# Designing a nanobody against polyhydroxyalkanoic acid synthase

The target was polyhydroxyalkanoic acid synthase from Gammaproteobacteria, possibly a single domain of it: MAKISLTRAHQLGGAEVHRRVDALAQKLVTRFGGHYQWHDAAVRYQRAGGVDAVIECGAENIRIDVTLGPLAGFLRDTIERELNAALDSHLGG

The starting nanobody, numbered sequentially rather than by an antibody scheme, was: EVQLVESGGGLVQAGGSLRLSCVASGITLSNDILAWYRQPPGNERDWVATIFLEDTNYADSVKGRFTVSRDNAKNTLYLQMNSLEPEDTATYYCWDDDNKIWGQGTLVTVSS

Folding the sequences together gives this model.
């Protein structure tokens, strides 16, 4: 079981962080399928094949934890690269 | 009725090529995590290749010789097998990991 953990600093207000993380979650659905839900300040993303992610909105950072099932493990580097690009796009401006 | 049906197997000489097809009905393959497995005679089913979107992964034993692909318009998964070796002799199965469904298998026999 492969895992990805990313943390990115931000200087955004709560509403802006929420809006940008929601856009990131929508991109995950567009790219990989699946669905997501908000629980407090976190997004929980899930799809078949054992691809799960949690995106936590902290006051000063965003934390993303991804867990990949056996057949999806080979995607770890690709997903990490795309998540970093999405964080750059949605959080860096 | 949901099913996956493989075809394209047969007898081929070493060094030859075959293209296997796996046609889905009752489901759409679209963005599913799809794989090929093979079961050599008297052995367990071994993973061969996986495809998800544009990304593919291969067992070391077939890397460079086999190519997995799909045609969403035809709802079909393919396995192009080149430079076949007698050790590639097996029944080949397609697998849809999203739906947890196996195909019936297609026999490939590679003679020396």
């Amino acid at each position: 079981m492969a895992k990805i953990s990313l943390t990115r600093a931000h200087q955004l207000g709560g509403a802006e962080v929420h809006r940008r993380v929601d856009a990131l979650a929508q991109k995950l659905v567009t790219r990989f399928g699946g669905h997501y839900q908000w629980h407090d300040a976190a997004v929980r993303y899930q799809r078949a094949g054992g691809v799960d992610a949690v995106i936590e909105c902290g006051a000063e950072n965003i934390r993303i934890d991804v867990t990949l099932g056996p057949l999806a493990g080979f995607l770890r580097d690709t997903i990490e690269r795309e998540l970093n690009a999405a964080l750059d796009s949605h959080l860096g401006g | 009725e949901v099913q996956l049906v493989e075809s394209g197997g047969g007898l081929v000489q070493a060094g030859g090529s075959l293209r296997l097809s796996c046609v889905a009905s009752g489901i759409t393959l679209s963005n599913d995590i799809l794989a090929w497995y093979r079961q050599p005679p008297g052995n367990e089913r071994d993973w061969v290749a996986t495809i998800f979107l544009e990304d593919t992964n291969y067992a070391d034993s077939v890397k460079g010789r086999f190519t997995v692909s799909r045609d969403n318009a035809k709802n079909t998964l393919y396995l192009q097998m080149n430079s076949l070796e007698p050790e590639d002799t097996a029944t080949y199965y397609c697998w849809d990991d999203d739906n947890k469904i196996w195909g019936q298998g297609t026999l490939v026999t590679v003679s020396s």

Every structure and every change in binding described here was predicted by computation, and none was measured.

## The CDR1 and CDR2 surface

The first step made two binder mutations, D32->Y and F52->H. D32 only grazed target R47, whereas F52 lay against target F32, R47 and L75. The variant showed a predicted loss in affinity relative to the starting design, which remained the incumbent, the best design so far.

Y32 stayed peripheral, and H52 kept target F32 and L75 but lost R47. Binder I33 also parted from target L71, and binder L53 from target F32. A smaller, more polar ring probably suited this hydrophobic patch less well.

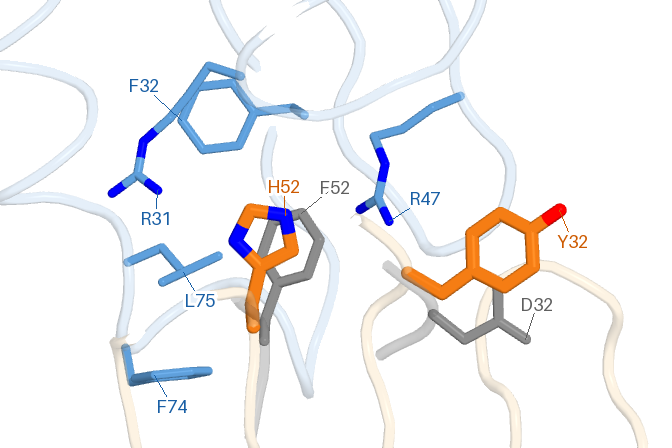
F52->H and D32->Y, with old side chains in gray, new ones in orange, and target R31, F32, R47, F74 and L75 in blue. In every panel, a dashed line is a polar contact in that particular model; some don't hold up in repeat predictions, and the text doesn't count them.

Step 2 paired D55->T with N57->S in CDR2. Both original residues rested on target F74, and D55 also reached target L75. The variant was expected to bind about as avidly as the incumbent and was not adopted.

T55 met target L75 and T78 and hydrogen-bonded to E82, while S57 stayed on target F74 and hydrogen-bonded to its backbone. New hydrogen bonds may have brought little because polar groups must give up water to form them.

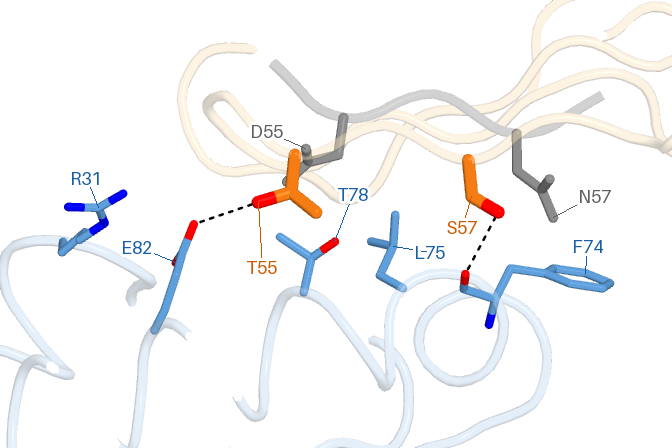
D55->T and N57->S beside target F74, L75, T78 and E82.

Step 3 combined F52->Y, at the ring touching target F32, R47 and L75, with D98->N in CDR3. D98 formed a salt bridge with target R47 and touched A48. The incumbent remained by far the better predicted binder.

The variant could not be placed reliably on the target, so its contacts were unknown. Neutralizing the salt bridge was a plausible cause, as was bringing a hydroxyl among hydrophobic side chains.

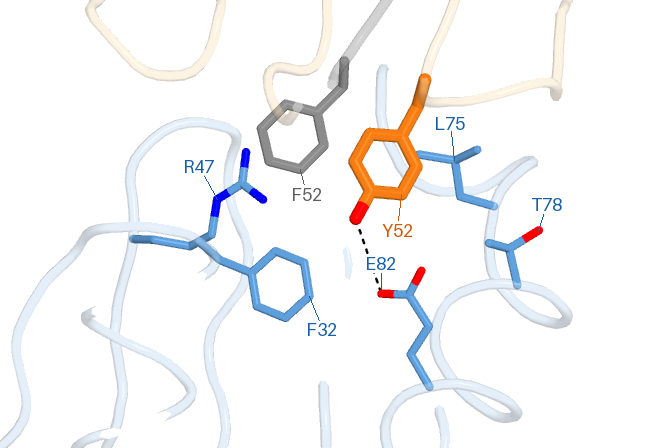
F52->Y among target F32, R47, L75, T78 and E82.

Step 4 tested D32->I alone, at the CDR1 position that skimmed target R47. Its computed affinity came out about even with that of the incumbent, which was kept. I32 made equally little contact, suggesting that neither charge nor hydrophobicity mattered much at this edge.

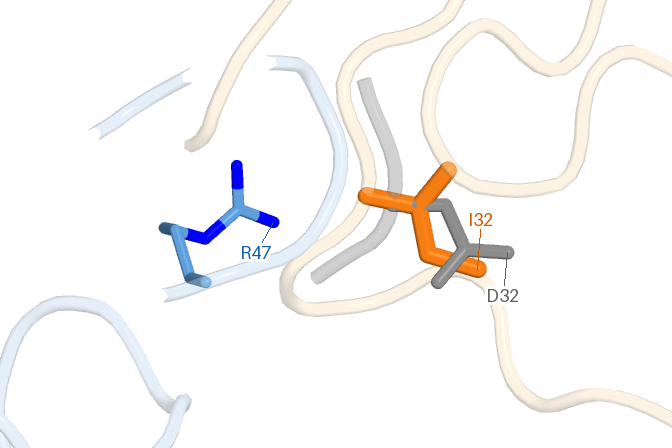
D32->I next to target R47.

## Around target L71 and F74

Step 5 introduced I33->T and T50->S. Binder I33 sat against target G49 and L71, and binder T50 against target F74. Relative to the incumbent, the pair greatly weakened the modelled association and was dropped.

No dependable binding geometry emerged. Both mutations removed nonpolar surface facing a hydrophobic patch, a likely cost that could not be assigned to either alone.

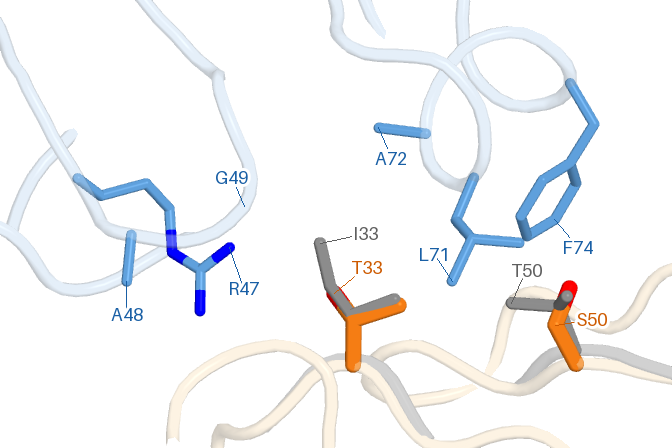
I33->T and T50->S, overlaid on the earlier design's pose, near target G49, L71 and F74.

Step 6 made I33->S and D97->N, replacing a CDR1 residue and a CDR3 residue that both touched target L71. The binder showed a large predicted loss in affinity, and the incumbent stood.

Its position on the target was uncertain. As in the previous step, a small polar residue had replaced I33, hinting that hydrophobic bulk mattered there, although D97->N could also have contributed.

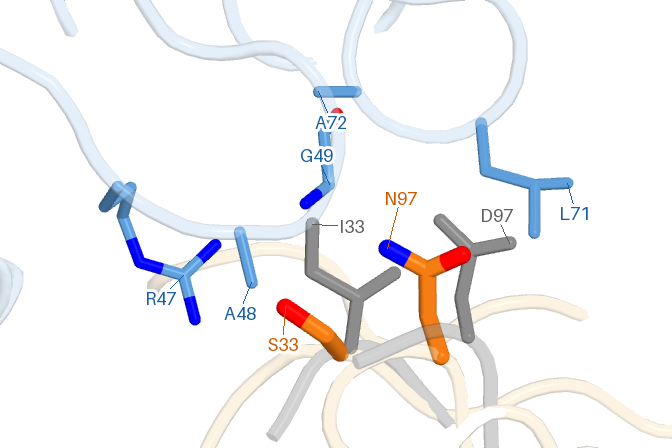
I33->S and D97->N, overlaid on the earlier design's pose, near target A48, G49 and L71.

Step 7 joined A35->D to T50->S. Binder A35 lay at the fringe of target L71, while T50 contacted target F74. The variant was expected to bind far less avidly than the incumbent and was set aside.

The modelling gave no trustworthy complex. A charge beside the target's leucine may have been costly to bury, and serine lacked the methyl group that threonine could offer its phenylalanine.

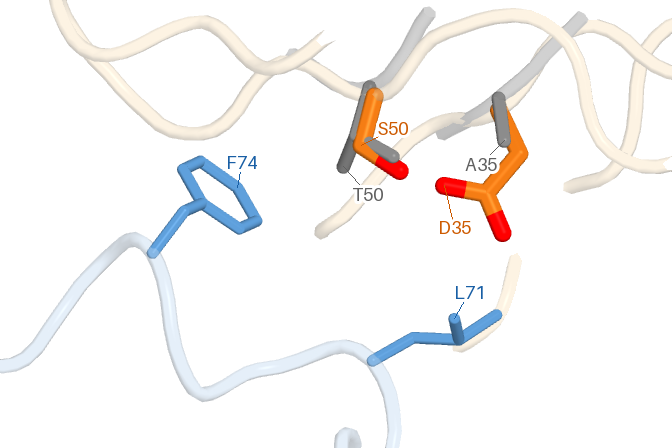
A35->D and T50->S facing target L71 and F74.

Step 8 enlarged two CDR2 residues through T50->F and F52->W. T50 adjoined target F74, and F52 nestled among target F32, R47 and L75. The incumbent was predicted to be much the better binder and stayed.

With no credible placement to inspect, crowding was only a possible explanation: either new ring might have exceeded the space available.

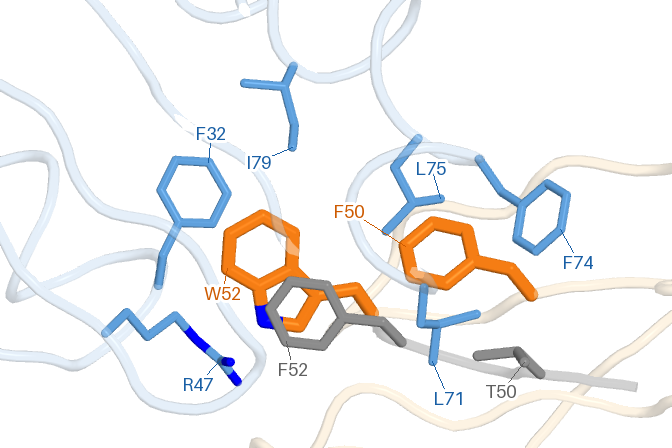
T50->F and F52->W with target F32, R47, L71, F74 and L75.

Step 9 brought together N57->D, at a contact with target F74, and D97->V, at a contact with target L71. Set against the incumbent, the variant's predicted affinity came out ahead, and both mutations were carried forward.

Each new residue kept its predecessor's partner. Elsewhere, binder D55 gained a hydrogen bond to target T78, and binder I33 lost contact with target L71. Valine was probably a better neighbour for leucine than a carboxylate had been, but neither mutation was tested alone.

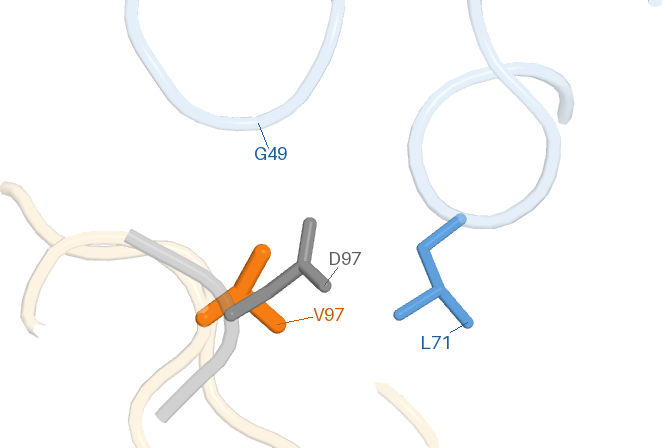
D97->V beside target G49 and L71.

Step 10 applied T50->L to the new incumbent, in which threonine still touched target F74. The mutation sharply weakened the predicted association and was not retained.

No reliable arrangement of the two proteins was found. Leucine ordinarily suits an aromatic neighbour, and the available contacts did not explain the result.

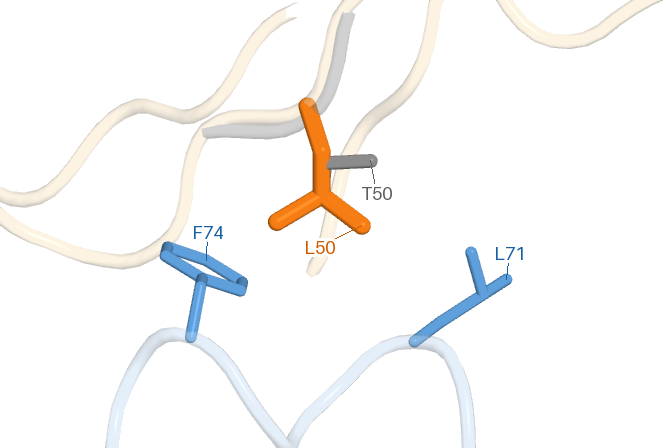
T50->L, overlaid on the earlier design's pose, near target L71 and F74.

## The target's arginines, R47 and R31

Step 11 made D98->G, removing the side chain that paired with target R47 and leaned on A48. The binder showed a large computed loss in affinity relative to the incumbent, so D98 stayed.

The variant had no well-defined binding mode. This single mutation isolated the importance of D98, most likely through its salt bridge, although glycine could also have loosened CDR3.

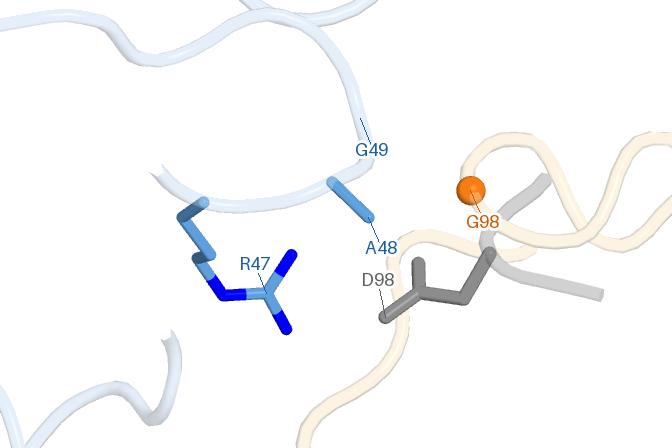
D98->G opposite target R47, A48 and G49.

Step 12 made E54->T and D55->S in CDR2. E54 formed a salt bridge with target R31, while D55 touched target F74, L75 and T78 and hydrogen-bonded to the last of these. The variant was expected to bind much less avidly than the incumbent and was discarded.

Its contacts could not be established. Since position 55 had tolerated threonine in step 2, the missing salt bridge was the stronger suspect, though serine in this background might also have hurt.

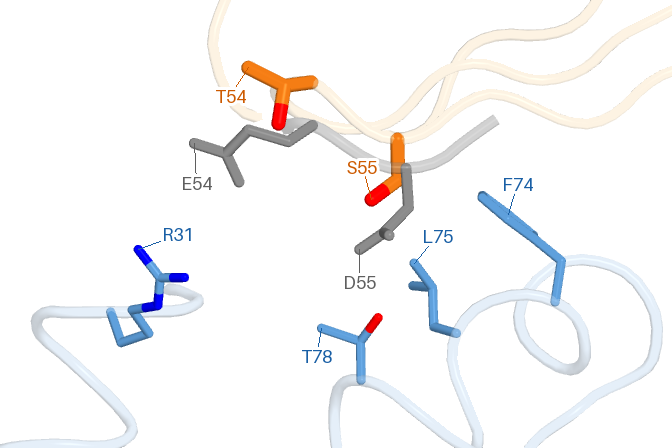
E54->T and D55->S with target R31, F74, L75 and T78.

Step 13 combined N31->D with L53->K. Binder N31 hydrogen-bonded through its backbone to target R47, and binder L53 lay against target F32. The incumbent was outperformed in the prediction, and the double mutant replaced it.

D31 kept the backbone bond, and binder F52 exchanged contact with target R47 for F74. K53 sat near target R31, a normally unfavorable meeting of positive charges, so the contacts did not readily explain the gain. Longer-range attraction between binder D31 and target R47 was one possibility.

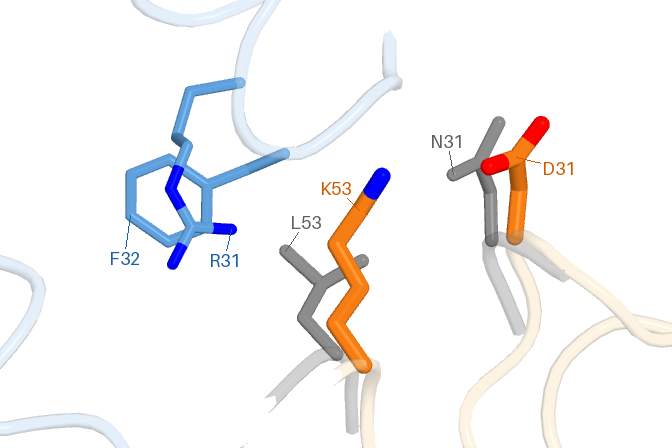
N31->D and L53->K, with target R31 and F32.

## Target residues 47 to 49 and 71 to 75

Step 14 tried T50->L again, now in a binder carrying D31 and K53, with T50 still against target F74. Its modelled affinity came out ahead of the incumbent's, and L50 was carried forward.

L50 reached both target L71 and F74, and binder I33 gained contact with F74, suggesting a better-filled hydrophobic interface. The same mutation had fared very badly in step 10. The intervening changes at positions 31 and 53 may have seated the binder so that leucine fitted, though the reversal could also have reflected uncertainty in the predictions.

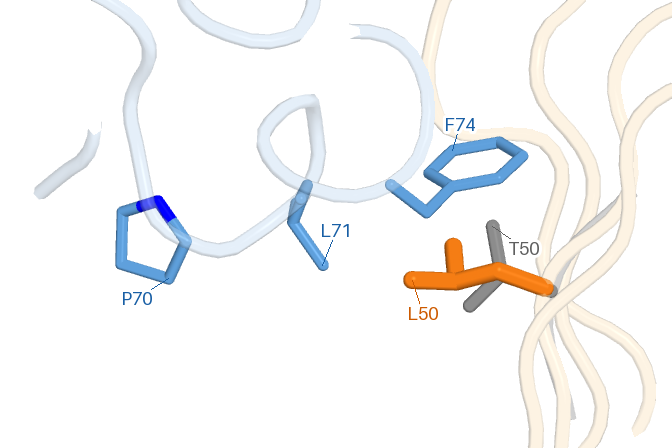
T50->L alongside target P70, L71 and F74.

Step 15 altered CDR1 with D31->G and I33->Q. D31 supplied the backbone hydrogen bond to target R47, and I33 now rested on target R47 and F74. Relative to the incumbent, the pair severely weakened the computed association and was rejected.

The variant's orientation remained unresolved. Glycine could in principle have kept a backbone bond but may have made the loop too flexible, while glutamine put a polar amide into a nonpolar contact.

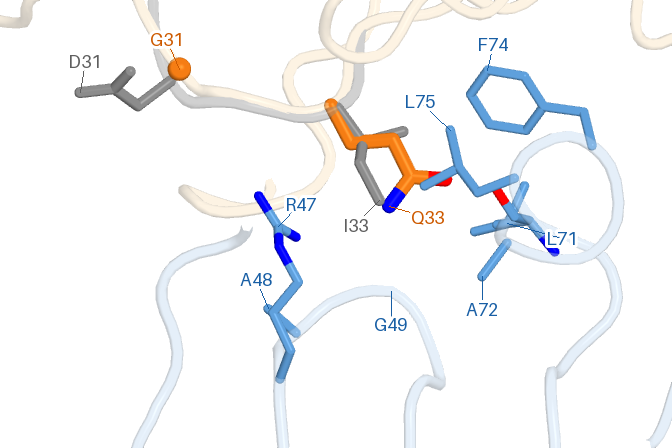
D31->G and I33->Q, overlaid on the earlier design's pose, near target R47, G49, L71 and F74.

Step 16 paired I33->V, shortening the residue on target R47 and F74, with D98->S, replacing the acidic partner of target R47. The binder showed a steep predicted loss in affinity, leaving the incumbent in place.

No convincing complex was obtained. Given step 11, losing the aspartate could have been sufficient, so this step revealed little about whether valine was acceptable at position 33.

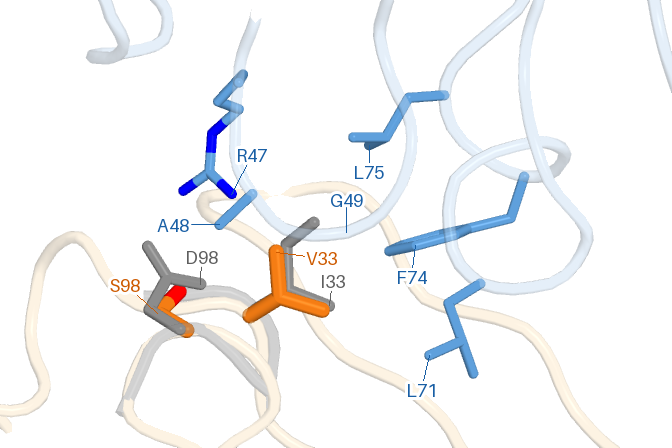
I33->V and D98->S, overlaid on the earlier design's pose, near target R47, A48 and F74.

Step 17 made T56->A and V97->L. Binder T56 only brushed target F74, while V97 sat against target L71. The variant was expected to bind far less avidly than the incumbent, and neither mutation was kept.

The binder shifted on the target. A56 had no consistent contact, whereas L97 spread across target G49, L71, A72 and F74. Binder I33 gained target L75, and binder A35 and W47 reached target F74. However, binder F52 left F74, K53 moved away from target R31, and E54 lost its salt bridge to that arginine. The larger leucine may have levered CDR2 out of position, at a cost the added packing did not repay.

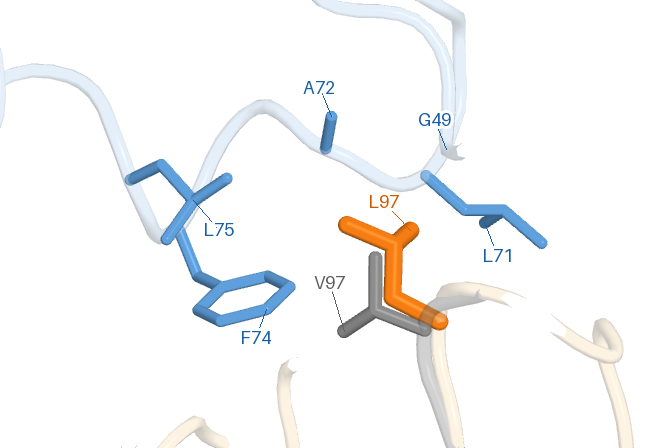
V97->L, with the old binder overlaid on the new pose, among target G49, L71, A72, F74 and L75.

## The whole interface

The best design overall was the incumbent from step 14, carrying N31->D, T50->L, L53->K, N57->D and D97->V. It was predicted to bind far better than the starting nanobody, with moderate confidence in the modelled interface.

Its sequence was: EVQLVESGGGLVQAGGSLRLSCVASGITLSDDILAWYRQPPGNERDWVALIFKEDTDYADSVKGRFTVSRDNAKNTLYLQMNSLEPEDTATYYCWDVDNKIWGQGTLVTVSS

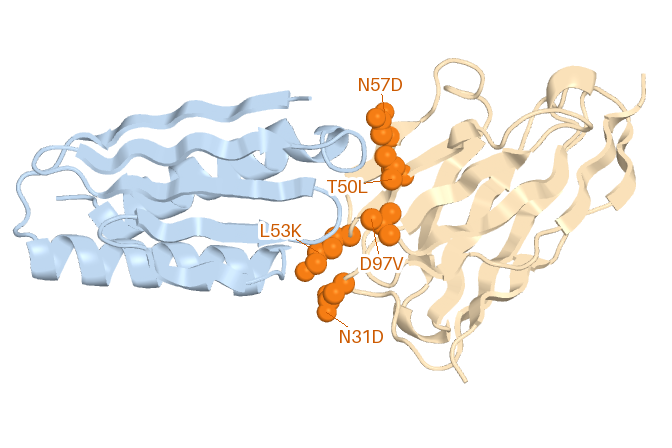
The final complex, with the target in pale blue, the binder in pale orange and side chains that differ from the start as orange spheres.

The predictions favored a closely fitted hydrophobic surface over target F32, L71, F74 and L75, supplied by aliphatic side chains at binder positions 33, 50 and 97 and phenylalanine at 52. Leucine at 50 was favored only once D31 and K53 were present, and valine at 97 was judged only together with D57.

Around that surface they favored acidic partners for the target's arginines: binder D98 for R47, the best-supported requirement, and binder E54 for R31. Hydrogen bonds from the backbone of binder D31 to target R47 and from binder D55 to target T78 completed the rim. Binder positions 32, 55 and 57 tolerated some substitution.

The changes to avoid, according to the predictions, were removal of either salt bridge, polar residues at 33 or 52, serine at 50, a charge at 35, larger rings at 50 and 52, and extra bulk at 97. Most of these warnings came from paired mutations, so they applied more firmly to the combinations than to any single residue.